Biochemist: The target is a bacterial HIT domain-containing protein: MGSVFYEKEKIAENEYSFAVYDKYPVTEGHTLVVPKQEIADLFALSLEEYLACFKLVKQVRKILIDVYQPQGFNIGVNNSPVAGQTIPHAHIHIIPRYEGDVENPRGGIRNIIPGKGDY

The starting nanobody is: QVQLQESGGGLVQAGGSLRLSCVASGRIDDFDPMVWFRQAPGKERKFVAAITSVRTNYAESVKGRFTISRDNAKNTVHLQMNSLKPEDTAVYYCHSFDRLIYEAYWGKGTQVTVSS

A model of the two together, with the target as the first chain:
């Protein structure tokens, strides 16, 4: 029995990784890059697998630009339960950003800790 | 559940035209965007054109020659390809996103061959 990610239609793929749209998108086009090996810790992948994931991130970004024309991205990983990982299969979030999608985008990723996005 | 079926491919001489169609089963208003990609032998699948309810976008290599359009009554997206060049030779794939279940779908592809 594999993770739920294996059941989704892939939008891109390489030897060691695949990309699927997120079931609960933060923005239109929110995509996950997932290693084919079902392992919770992204950093337990071999170097070859790790590099394949980030090559696919670059490819998916290009696809998302062509299809959705976002003006920016937030890219990140919830690695381990303390960082909010709920599915024990590593995945890299690619979240397209559009002008006006929030009133003040300053802080970006810092906002994962409430109040820490103000600087 | 979305099923996509492409048609309209074939062999054409350079400078000629073809019109591709992609028929989607399901509610067309939930499919945003609808997209054409193409893949030449041994190469990566590349973006050609996309249409949403509010805009269209084209790869630079096809701007001015290709036109994407949508017929919501028939659940169909079209790709009008004019002034075809040998480098347009590829399998053309329709791609869509089902907003109800957040799933992507690909058609099986239609071959376009442009001879010199």

How does it sit on the target?

Structural biologist: None of these binders has been made or assayed; structures and outcomes alike are predictions. Numbering is sequential along each chain, not by an antibody scheme. The nanobody's Pro33, Val35, Phe37 and Phe47 cover a target helix bearing Ile63, Asp66, Val67 and Tyr68. CDR3 lies against the target's Tyr21 and the loops around Lys8 and Pro25, while framework Trp106 rests on target Glu9 and Ile11.

Biochemist: With that as the parent sequence, what does Tyr102→Asp do?

Structural biologist: The mutant is predicted to bind far worse. This CDR3 tyrosine lies against target Lys23 and Pro25 and makes a backbone hydrogen bond with Lys8. With aspartate, no reliable binding arrangement emerges. Perhaps negative charge is unwelcome near the target's Asp22.

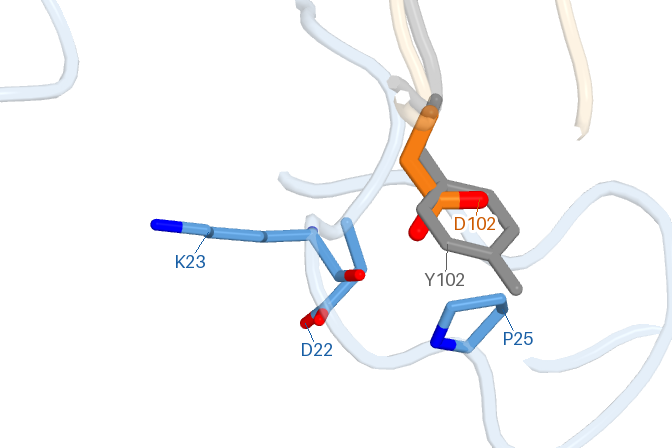
Tyr102→Asp beside target Asp22, Lys23 and Pro25, with the old side chain gray, the new one orange and target residues blue. These views use one predicted model apiece and draw its polar contacts as dashes; only those that persist from model to model count as bonds in the text.

Biochemist: And Pro33→Trp/Arg55→Asn?

Structural biologist: Binding is much less likely, by the model. Pro33 in CDR1 nestles against target Val67 and Tyr68, while Arg55 in CDR2 only grazes Tyr68 and Gln69. The mutant cannot be placed reliably. Tryptophan may crowd the helix, but either mutation could be responsible.

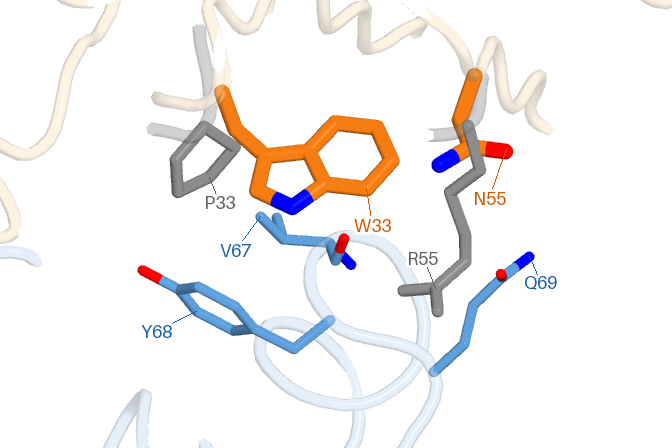
Pro33→Trp/Arg55→Asn with target Val67, Tyr68 and Gln69.

Biochemist: What about Pro33→Arg alone?

Structural biologist: That is expected to hurt badly. The nanobody's placement again becomes uncertain, suggesting that a long, charged side chain is a poor substitute for proline's compact ring on this hydrophobic patch.

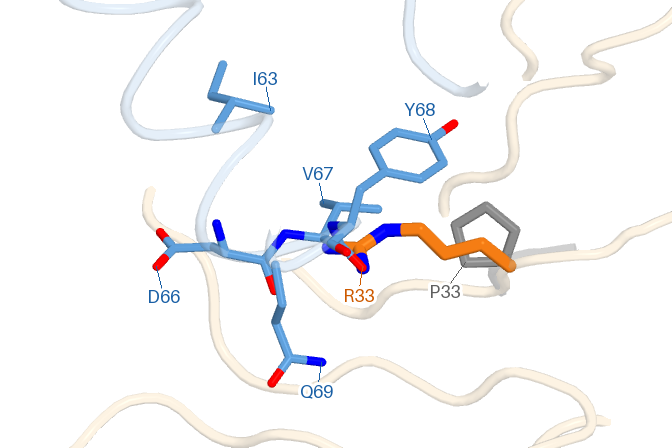
Pro33→Arg, overlaid on the parent's pose, with target Asp66, Val67 and Tyr68.

Biochemist: How does Thr52→Lys/Tyr102→Asn fare?

Structural biologist: The modelled interface improves, and this becomes the parent sequence. Thr52 in CDR2 has no steady contact, whereas lysine reaches target Tyr68 and forms a salt bridge with Glu28. Asn102 keeps the tyrosine's contacts and adds a hydrogen bond to the backbone of target Lys23. Both gains are plausible contributors, and their shares cannot be separated.

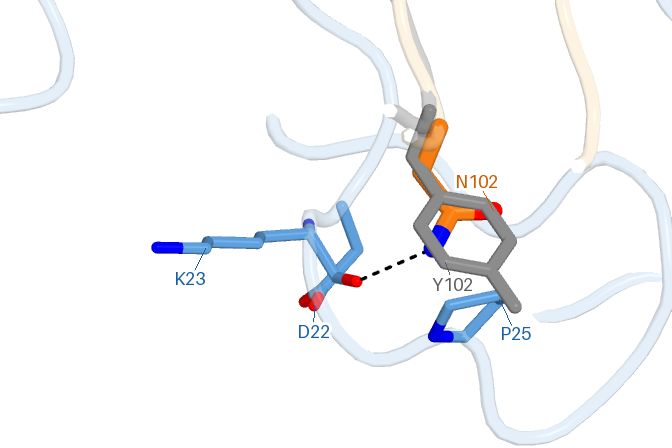
Tyr102→Asn with target Asp22, Lys23 and Pro25.

Biochemist: What happens with His95→Ile/Ala104→Arg?

Structural biologist: It is predicted to bind much worse. In the parent's CDR3, His95 just brushes target Ile11 and Tyr21, and Ala104 sits against Tyr21. The mutant has no dependable pose; arginine may not fit where a methyl group does, though losing histidine could also matter.

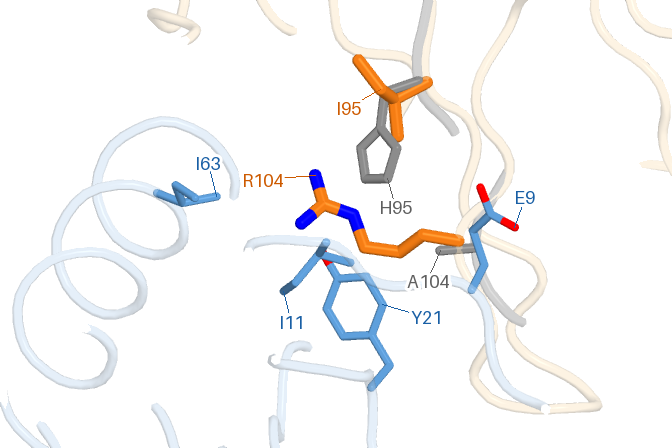
His95→Ile/Ala104→Arg, overlaid on the parent's pose, with target Glu9, Ile11 and Tyr21.

Biochemist: And Pro33→Ile?

Structural biologist: The modelled interface deteriorates. Isoleucine still touches target Val67 and Tyr68, but the binder's Lys52 loses its contact with Tyr68. Binder Asp32 also loses its close approach to the like-charged target Glu28, without rescuing the result. Proline's shape seems to matter beyond its hydrophobicity.

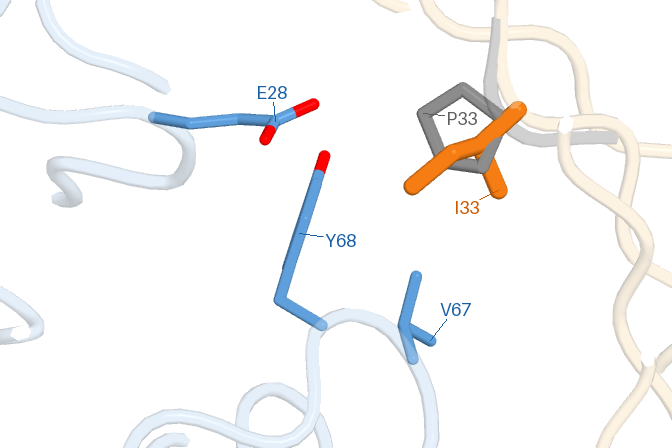
Pro33→Ile with target Glu28, Val67 and Tyr68.

Biochemist: What of His95→Arg/Tyr105→Asp?

Structural biologist: By the model, it is far less likely to bind. Both original residues make only glancing contacts, Tyr105 with target Glu9, and the mutant yields no trustworthy complex. Aspartate might repel Glu9, or arginine might crowd target Ile11 and Tyr21, but the contacts don't settle it.

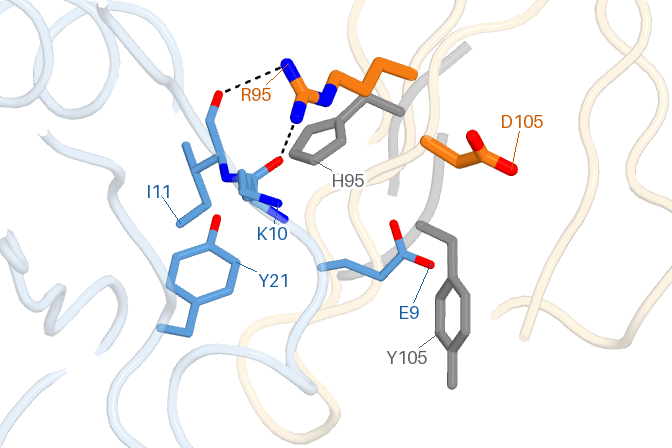
His95→Arg/Tyr105→Asp with target Glu9, Lys10, Ile11 and Tyr21.

Biochemist: How about Asn57→Thr/Ala104→Ile?

Structural biologist: This pair is expected to hurt greatly. In CDR2, threonine keeps the hydrogen bond to the backbone of target Asp66 but loses Gln69. Ile104 touches target Glu9 as well as Tyr21, while the binder's Asn102 loses its hydrogen bonds with target Lys8 and Lys23. Extra bulk may displace CDR3, although the lost Gln69 contact could contribute too.

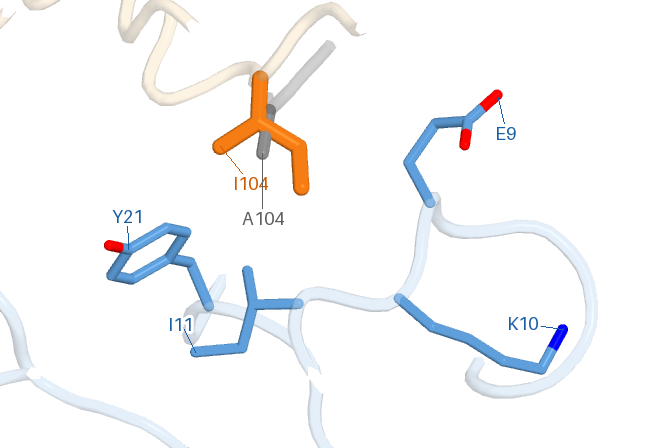
Ala104→Ile with target Glu9, Lys10, Ile11 and Tyr21.

Biochemist: What does Glu103→Val do?

Structural biologist: It is predicted to bind worse. This CDR3 glutamate forms a salt bridge with target Lys8 and a hydrogen bond to the backbone of Glu9. Valine's nonpolar side chain can make neither, and the binder's neighbouring Asn102 loses its bond with Lys8 too. The carboxylate appears to anchor this stretch.

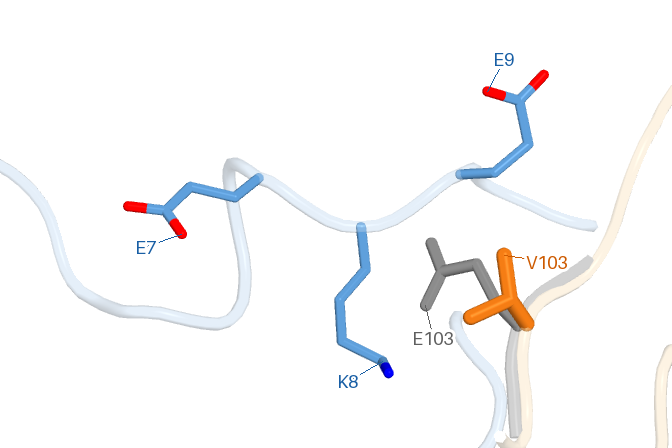
Glu103→Val with target Glu7, Lys8 and Glu9.

Biochemist: And Asn102→Ser?

Structural biologist: Predicted binding is about the same, so the parent sequence stays. Serine preserves the hydrogen bonds with target Lys8 and Lys23 while giving up contact with Pro25, which seems dispensable here.

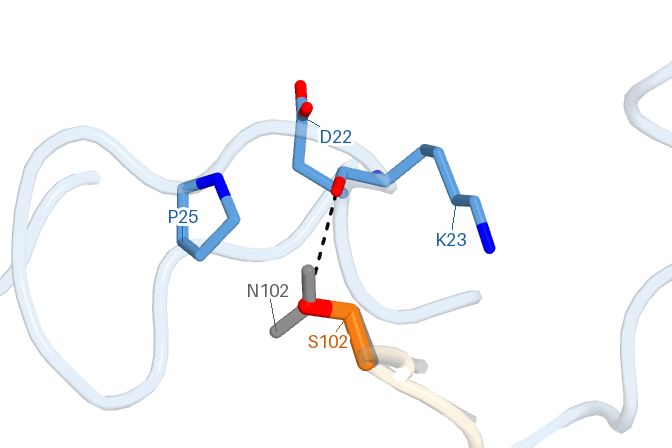
Asn102→Ser with target Asp22, Lys23 and Pro25.

Biochemist: What about Ile28→Thr/Glu103→Asp?

Structural biologist: The mutant is predicted to bind better, and both mutations carry forward. Asp103 keeps the glutamate's salt bridge and hydrogen bond and now also presses against target Lys8, while binder Ala104 gains contact with target Glu9. The shorter acid may draw the loop closer. Binder position 28, in CDR1, has no steady contact either way, but an indirect contribution remains possible.

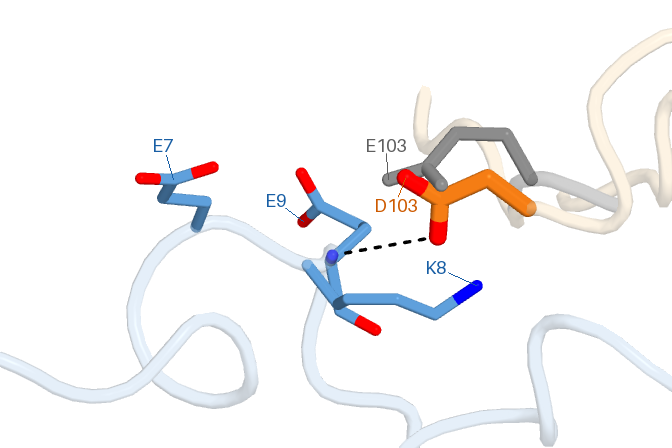
Glu103→Asp with target Glu7, Lys8 and Glu9.

Biochemist: How does Phe97→Val fare?

Structural biologist: It is expected to help, and joins the parent sequence. Either side chain at this CDR3 position touches target Tyr21. With valine, binder Asn102 leaves target Lys23 and bonds to the backbone of Asp22 instead. The smaller hydrophobic group may let the loop settle more comfortably.

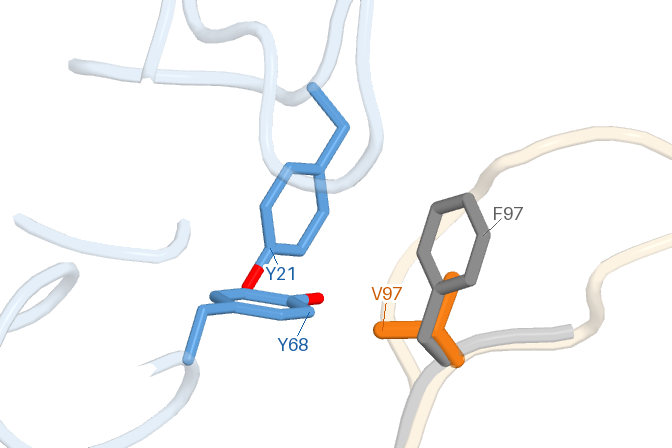
Phe97→Val with target Tyr21 and Tyr68.

Biochemist: And Asp32→Gln/Val35→Tyr?

Structural biologist: The modelled interface deteriorates sharply. In CDR1, glutamine removes the like-charge pairing with target Glu28, and tyrosine keeps valine's contact with target Val67. But binder Pro33 comes off Val67 and Tyr68, and binder Lys52 no longer lies against Glu28. New contacts elsewhere on the helix don't compensate. The larger ring may wedge CDR1 away, though neither mutation is isolated.

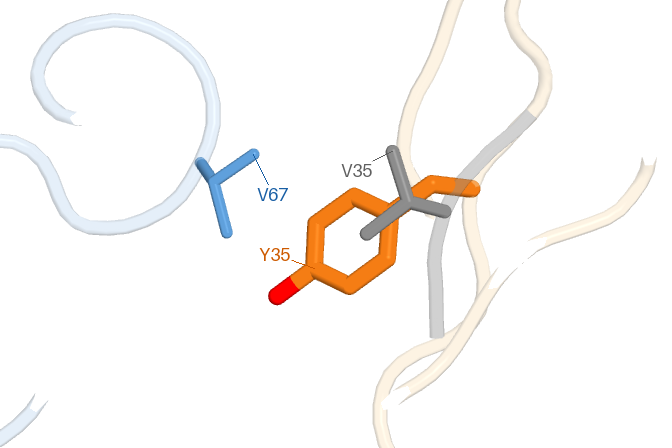
Val35→Tyr with target Val67.

Biochemist: What happens with Val35→Leu/Asn102→Trp?

Structural biologist: Predicted binding is far worse. Leucine still meets target Val67; tryptophan keeps Lys8 and Pro25 and reaches Glu28, but forfeits the bond to Asp22. Binder Phe47 and Lys52 lose their packing against Val67 and Glu28, respectively. Added bulk at either site may disturb the surrounding fit.

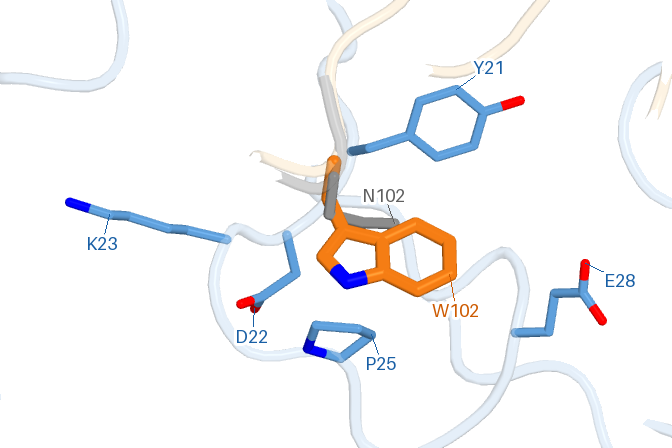
Asn102→Trp with target Asp22, Lys23, Pro25 and Glu28.

Biochemist: How about Asp30→Ser/Asn102→Ser?

Structural biologist: It is about as likely to bind, by the model, and is not kept. Position 30 in CDR1 makes no lasting contact with either side chain. Ser102 trades the bond to target Asp22 for contact with Lys23, retaining Lys8 and Pro25. Again, a small neutral polar residue seems sufficient.

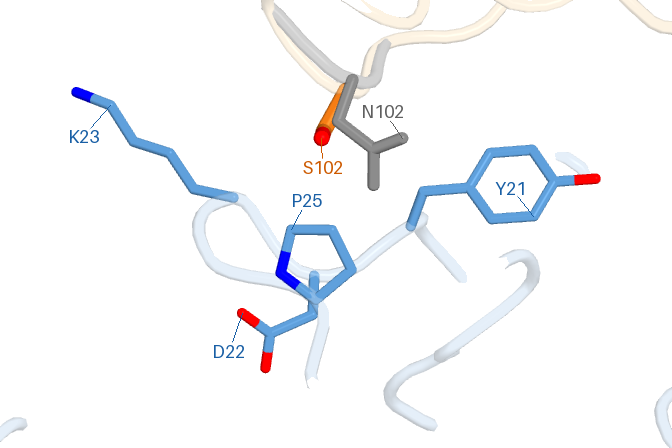
Asn102→Ser with target Tyr21, Asp22, Lys23 and Pro25.

Biochemist: And Val54→Gly?

Structural biologist: Expected binding is essentially unchanged, and the parent sequence stands. Neither residue at this CDR2 position engages the target consistently, so there is probably little to lose.

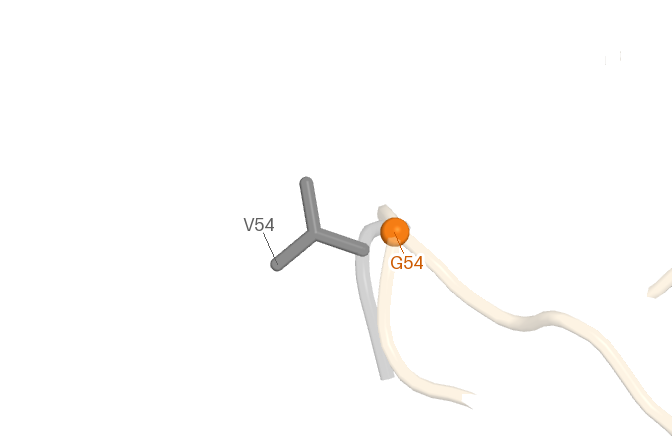
Val54→Gly, with no target residue near enough to be drawn.

Biochemist: Which design comes out best overall?

Structural biologist: The one carrying Ile28→Thr/Thr52→Lys/Phe97→Val/Tyr102→Asn/Glu103→Asp. It is predicted to bind far better than the starting nanobody, with a confidently modelled interface. Its sequence is: QVQLQESGGGLVQAGGSLRLSCVASGRTDDFDPMVWFRQAPGKERKFVAAIKSVRTNYAESVKGRFTISRDNAKNTVHLQMNSLKPEDTAVYYCHSVDRLINDAYWGKGTQVTVSS

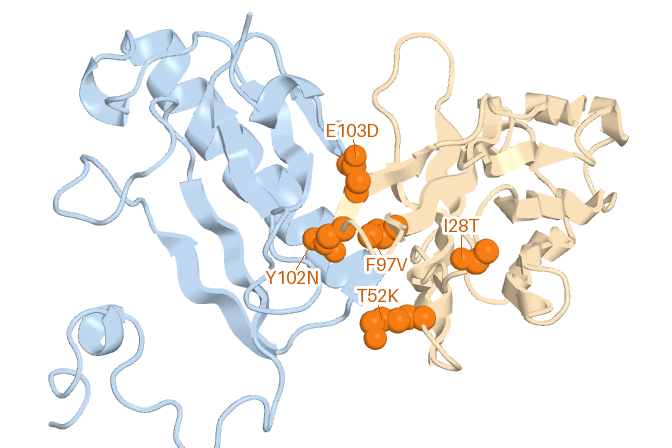
The whole final complex, with the target pale blue, the binder pale orange and side chains that differ from the start as orange spheres.

Biochemist: So what does this target want from a binder?

Structural biologist: At the target's helix, the predictions favor compact Pro33 and Val35 on the binder, alongside Phe47 and the hydrogen-bonding Asn57, with Lys52 supplying a positive partner for target Glu28. Against target Tyr21 they favor the small hydrophobic Val97 and Ala104, with binder Trp106 covering target Glu9 and Ile11. Binder position 103 does best with an acid facing target Lys8, and 102 suits a neutral hydrogen-bonding residue such as asparagine or serine.

They argue against replacing Pro33, putting aspartate at 102 or removing the acid at 103. Extra bulk at 35 or 104 and changes to His95 also look risky, though that evidence comes only from paired mutations.